A minibinder against a carboxymuconolactone decarboxylase family protein

An arginine distinguishes this site on a carboxymuconolactone decarboxylase family protein from Actinomycetes. It hydrogen-bonds to both the last helix and the tail of a 63-residue, three-helix minibinder. All structures and changes in binding described here come from computation, not measurement.

Target sequence: MTFLSEPVDGPAVQTLYAADVADDGYVMNLTHLWAHDPPTNEALTSLLVHTAEVARLTPADRGVLICATAAALGDSYCALAWGGRLSRLADEATALAVLRGELDDLPQRVRTLAQWADAVVRNPAATQATDVDALRTVGFDDRQVFALTTYVALRLAFSSVNASLGATPDPQLRDDAPPAVAETVTWGRGVED

Starting binder: MLFKYWKIVKKRKEENYKNLSNPEELVSFIKKQIKEVKKEMGDKRDLTKEELDSLIHLLMYPL

That arginine is target Arg62. Each variant is compared with the reference, the best design so far, and every swap is in the binder.

The first variant, Ser21→Pro/Lys32→Glu, alters a loop residue and a helix 2 residue, neither in steady contact with the target. Predicted affinity stays about level, and the starting design remains the reference. The new side chains also make no lasting contact, which probably explains the indifference.

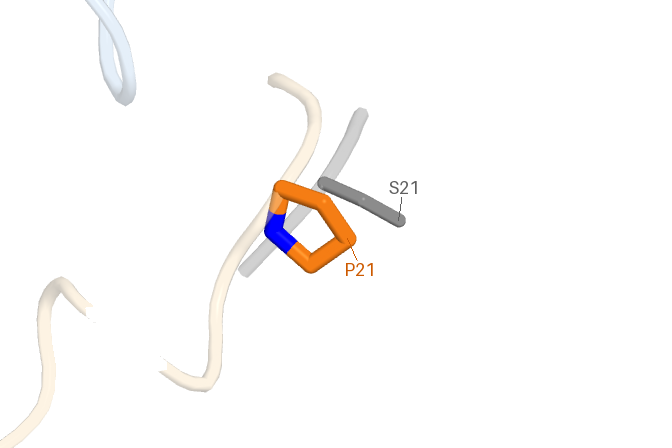
Ser21→Pro, with no target residue near enough to draw; close-ups show old side chains in gray, new ones in orange and target residues in blue. Each close-up shows one of several predicted models, with close polar atoms joined by dashes; the text goes by what most predictions agree on, which may be fewer bonds.

Tyr17→Lys/Leu58→Ser replaces a helix 1 ring lying against target Ala18 and Ala22, and a helix 3 leucine resting on target Val49 and Arg62. The variant is predicted to bind less strongly than the reference. Lys17 finds no steady partner, Ser58 only grazes the leucine's neighbors, and binder Leu26 leaves target Asp23. Lost packing at either site could be responsible.

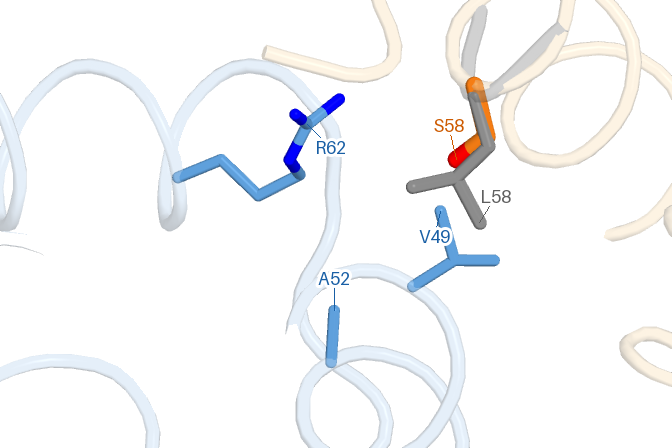
Leu58→Ser beside target Val49, Ala52 and Arg62.

Ser54→Tyr/His57→Tyr lies in helix 3. The serine skims target Leu57 and Pro59, while the histidine meets target Pro59, Trp82 and Leu89 and hydrogen-bonds to Arg62. Computed affinity is severely compromised. Tyr54 gains packing and hydrogen bonds to the backbone of target Ala52 and Leu57, but Tyr57 lacks the Arg62 bond, and binder Tyr61 loses target Trp82. The bulkier rings may disturb the fit around the arginine.

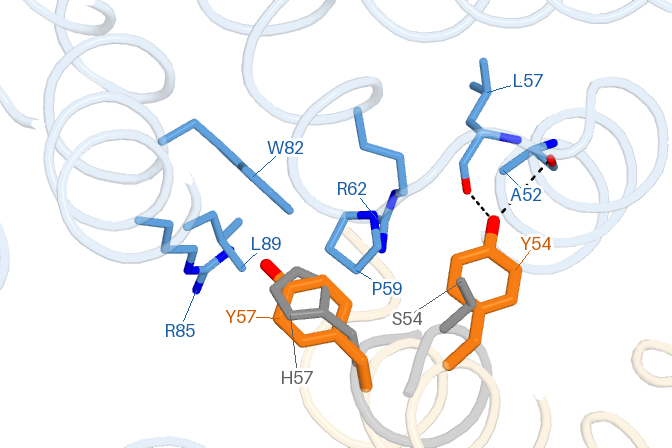
Ser54→Tyr/His57→Tyr among target Leu57, Pro59, Arg62 and Trp82.

Leu58→Tyr/Leu63→Lys changes the leucine on target Val49 and Arg62 along with the terminal leucine, which touches target Thr45 and Phe158 while its backbone bonds to Trp82 and Arg155. Introducing the pair brings a steep decline in modelled binding. The binder cannot be placed reliably, so contacts offer no explanation.

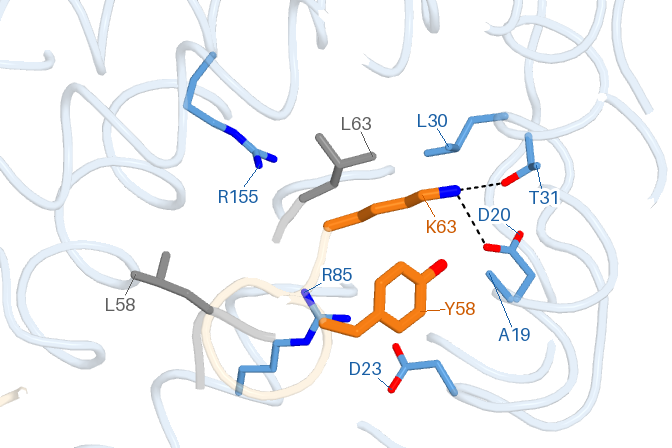
Leu58→Tyr/Leu63→Lys with target residues including Asp23, Arg85 and Arg155.

Next comes Glu14→Phe/Leu58→Gly, affecting a helix 1 contact with target Thr15 and, again, the leucine on target Val49 and Arg62. The predicted outcome is a large decline. Phe14 keeps Thr15 and adds target Ala19, whereas Gly58 scarcely reaches Arg62. Glycine removes packing and tends to loosen helices, a plausible cause, though the swaps are not separated.

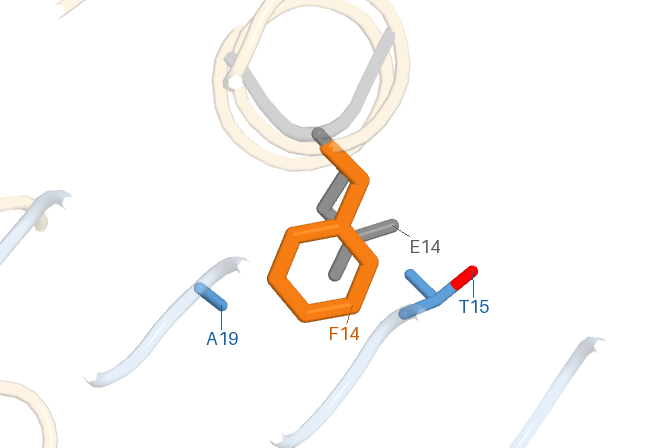
Glu14→Phe beside target Thr15 and Ala19.

Lys13→Ile/Tyr17→Arg/Leu26→Lys/Ser54→Asn spans all three helices. Lys13 forms a salt bridge with target Asp23, which Leu26 also touches; Tyr17 covers target Ala18 and Ala22, and Ser54 skims target Leu57 and Pro59. Given these swaps, binding is expected to improve, and the variant becomes the reference. Ile13 disengages, Lys26 takes over the salt bridge, Arg17 lies along target Ala18, Ala19 and Ala22, and Asn54 bonds to the backbone of target Leu57. The new polar pairings may help, but no single swap can claim the gain.

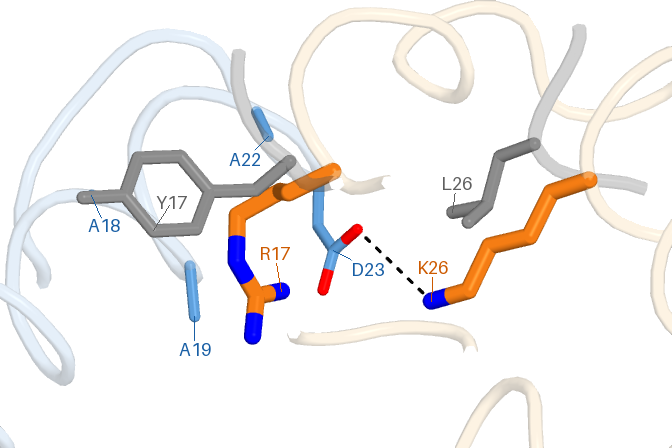
Tyr17→Arg/Leu26→Lys facing target Ala18, Ala19, Ala22 and Asp23.

Ser21→Pro/Pro23→Lys replaces a loop serine grazing target Ala22 and a helix 2 proline with no steady partner. Predicted affinity rises, and both swaps join the reference. Pro21 remains peripheral, but Lys23 rests against target Asp23 and forms a salt bridge with Asp24, while binder Arg17 now pairs with that same Asp23. Charge complementarity is the likely reason, especially as Pro21 appeared earlier in a neutral variant.

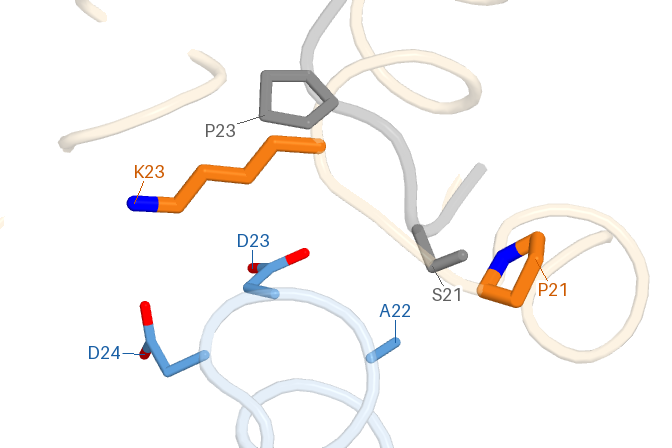
Ser21→Pro/Pro23→Lys near target Ala22, Asp23 and Asp24.

In Trp6→Arg/Asn22→Asp, the helix 1 tryptophan spans target Thr45, Ser46 and Val49, and the loop asparagine brushes target Ala22. In the prediction, this variant binds far less strongly than the reference. Asp22 stays marginal. Arg6 keeps Val49 and pairs with target Glu53, which loses its backbone bonds from binder Met1 and Leu2. A salt bridge apparently cannot repay the loss of those bonds and the broad ring.

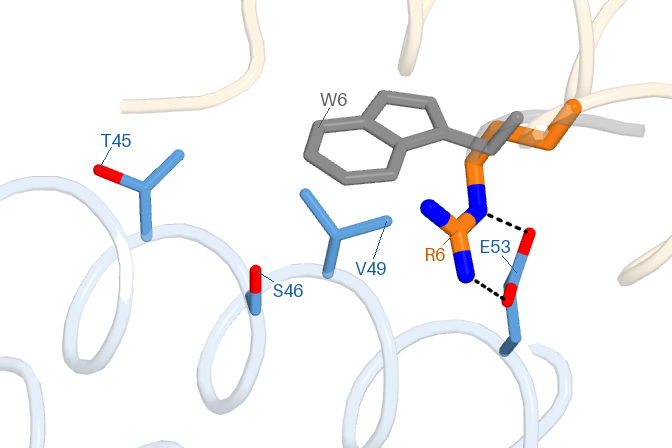
Trp6→Arg over target Thr45, Ser46, Val49 and Glu53.

Met1→Arg/Lys23→Pro/Leu59→Gly/Leu63→Lys alters the first residue, backbone-bonded to target Glu53; the lysine paired with target Asp24; an unengaged helix 3 leucine; and the terminal leucine on target Thr45 and Phe158. Modelled affinity is heavily compromised. Lys63 keeps its partners and adds target Asn41 and Leu48, and Gly59 stays unengaged. However, Arg1 hardly meets Glu53, and the salt bridges from binder positions 17 and 23 vanish, probably contributing to the loss.

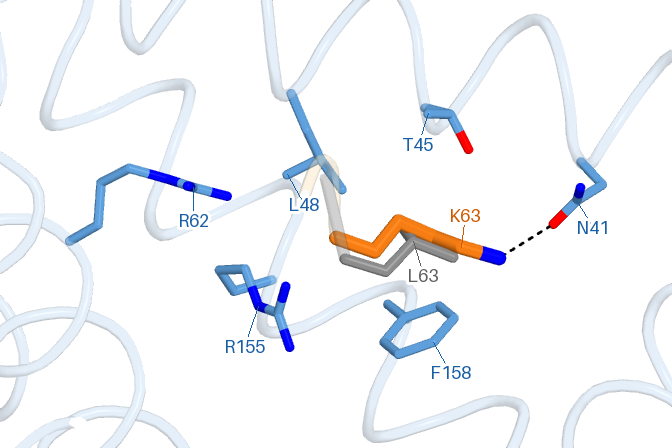
Leu63→Lys among target Asn41, Thr45, Leu48 and Phe158.

Trp6→Phe/Arg17→Ala/Leu20→Val/Leu58→Tyr exchanges the ring across target Thr45, Ser46 and Val49, an arginine paired with target Asp23, a loop leucine near target Ala22, and the leucine on target Val49 and Arg62. Together they bring a sharp drop in predicted binding. Phe6 holds only Val49, while Ala17 and Val20 make glancing contact. Tyr58 adds target Ala52 and Glu53, but binder Asn54 loses its hold, suggesting that extra bulk displaces helix 3 as helix 1 loses grip.

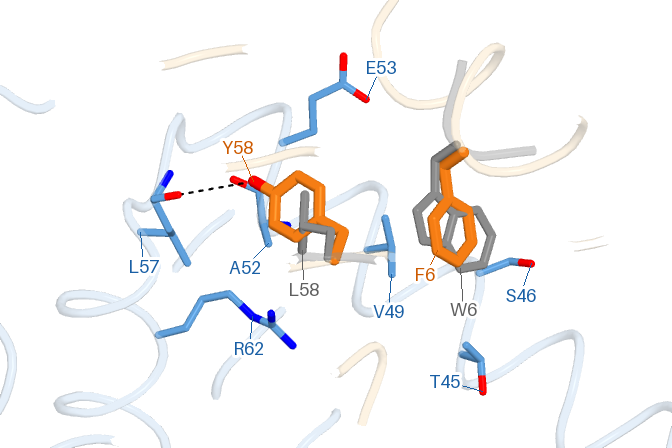
Trp6→Phe/Leu58→Tyr around target Thr45, Val49, Glu53 and Arg62.

Ser28→Lys/Leu63→Phe changes an unengaged helix 2 serine and the terminal leucine on target Thr45 and Phe158. The computed outcome is essentially no change, and the reference stands. Phe63 lies against target Met28 and Phe158 without the former backbone bonds, so new hydrophobic contact may offset their loss.

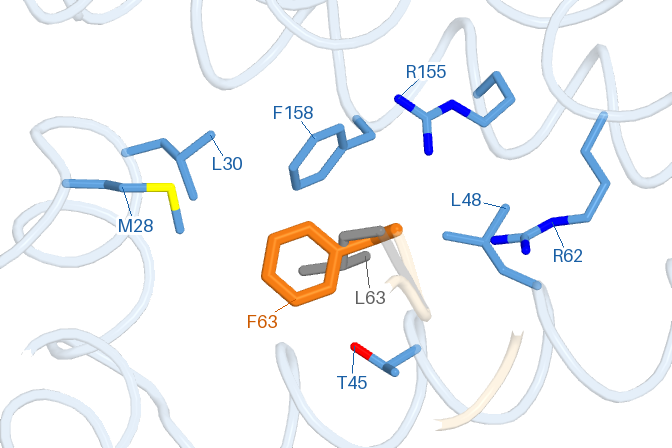
Leu63→Phe near target Met28, Thr45 and Phe158.

Lys32→Glu/His57→Asp replaces a lysine with no steady partner and the histidine that meets target Pro59, Trp82, Leu89 and Arg62. Binding is expected to be about unaltered, so neither swap is kept. Asp57 retains Pro59 and forms salt bridges with target Arg62 and Arg85. These seem to balance the reduced packing and the lost contacts of binder Asn54.

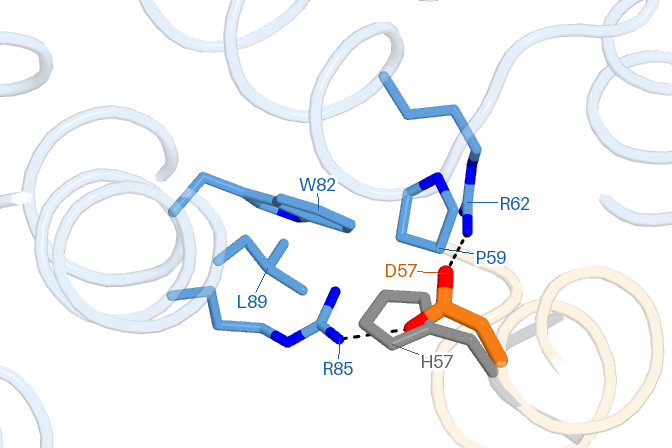
His57→Asp facing target Pro59, Arg62 and Arg85.

Lys4→Glu/His57→Asp combines the same histidine swap with one at an unengaged helix 1 lysine. Predicted affinity again matches the reference, which stays. Glu4 finds no partner, and Asp57 repeats its salt bridges, supporting the idea of an even trade. The binder's N-terminal backbone bonds to target Glu53 disappear, so they may be dispensable.

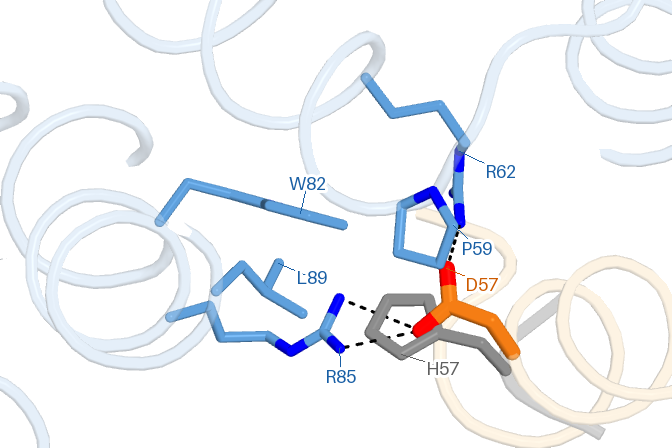
His57→Asp with target Arg62, Trp82, Arg85 and Leu89.

Lys26→Tyr/Asn54→Thr/Leu58→Trp/Leu63→Gln changes residues that respectively meet target Asp23, Leu57 and Pro59, Val49 and Arg62, and Thr45 and Phe158. The variant is predicted to bind much more weakly than the reference. Trp58 widens its contact and Gln63 hydrogen-bonds to target Asn41 and Thr45, but Thr54 nearly disengages. Tyr26 offers Asp23 only a hydrogen bond, and the salt bridges to target Asp23 and Asp24 all disappear, a likely part of the cost.

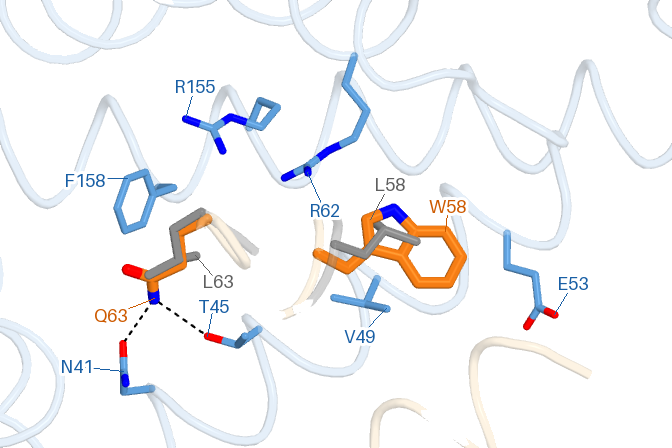
Leu58→Trp/Leu63→Gln among target Asn41, Thr45, Val49 and Arg62.

Leu2→Ala/Phe3→Met/Tyr61→Trp/Leu63→Glu alters both ends. Leu2 touches target Glu53, Phe3 covers target Ser46, Val49 and His50, Tyr61 meets target Trp82 and Arg85, and Leu63 meets target Thr45 and Phe158. Computed affinity is compromised. Trp61 preserves the tyrosine's contacts, but Ala2 and Met3 lose their backbone bonds, and Met3 misses Ser46. Glu63 bonds to target Asn41 and Thr45 while losing Trp82. Thinner packing and a charge beside Phe158 may both matter.

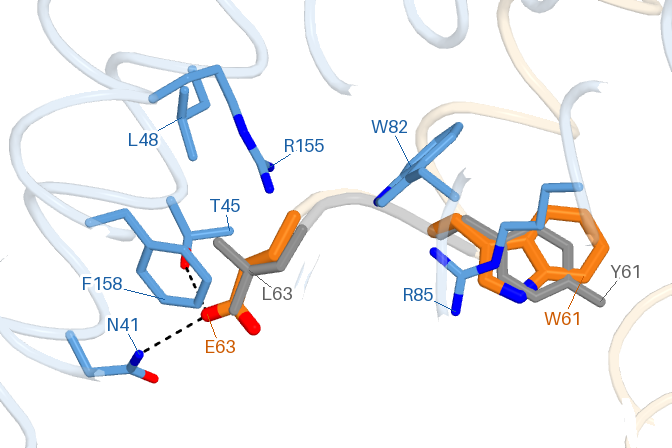
Tyr61→Trp/Leu63→Glu near target Trp82, Arg85, Arg155 and Phe158.

Met1→Arg/Leu20→Val/Ser28→Lys/Leu58→Asn replaces the methionine backbone-bonded to target Glu53, the leucine grazing target Ala22, an unengaged serine, and the leucine on target Val49 and Arg62. Introducing them gives no clear shift in modelled binding, and the reference holds. Arg1, Val20 and Lys28 make little or no contact, while Asn58 hydrogen-bonds to Arg62. That bond may substitute for the leucine's packing.

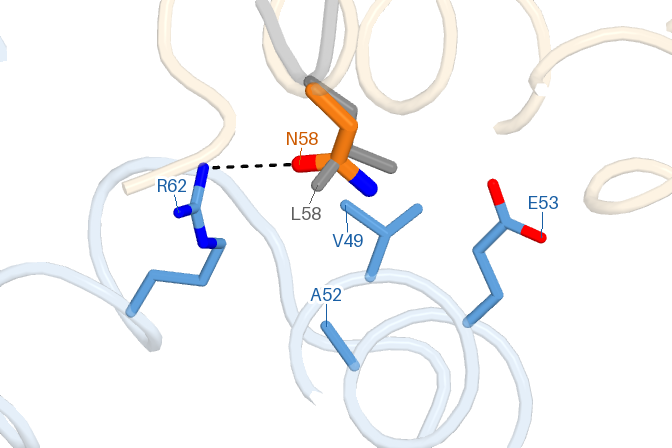
Leu58→Asn beside target Val49, Ala52, Glu53 and Arg62.

The best design overall carries Lys13→Ile/Tyr17→Arg/Ser21→Pro/Pro23→Lys/Leu26→Lys/Ser54→Asn. It is predicted to bind far better than the start, with a confidently modelled interface.

Final binder: MLFKYWKIVKKRIEENRKNLPNKEEKVSFIKKQIKEVKKEMGDKRDLTKEELDNLIHLLMYPL

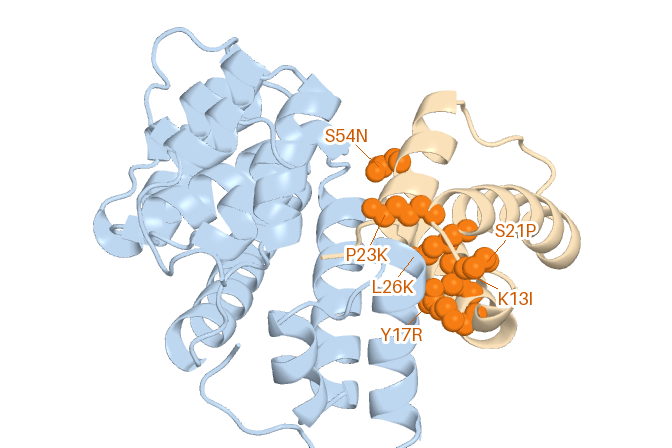
The final complex, with the target pale blue, the binder pale orange and side chains that differ from the start as orange spheres.

The predictions favor positive side chains at binder positions 17, 23 and 26, facing target Asp23 and Asp24, and aromatic Phe3 and Trp6 across the helix bearing target Val49. Around target Arg62, they favor moderate size: asparagine at binder position 54, histidine or aspartate at 57, and leucine at 58, where asparagine also appears tolerated. In the binder's tail, Tyr61 and Pro62 offer their backbone to the arginine, and position 63 suits leucine or phenylalanine against target Phe158.

The predictions disfavor replacing Trp6, stripping the positive cluster, tyrosines at both 54 and 57, tiny or aromatic residues at 58, and polar or charged residues at 63. These cautions all come from combined swaps, so individual blame is uncertain. Several of those variants gain local contacts yet fare worse, so a new contact is best judged alongside what the rest of the interface gives up.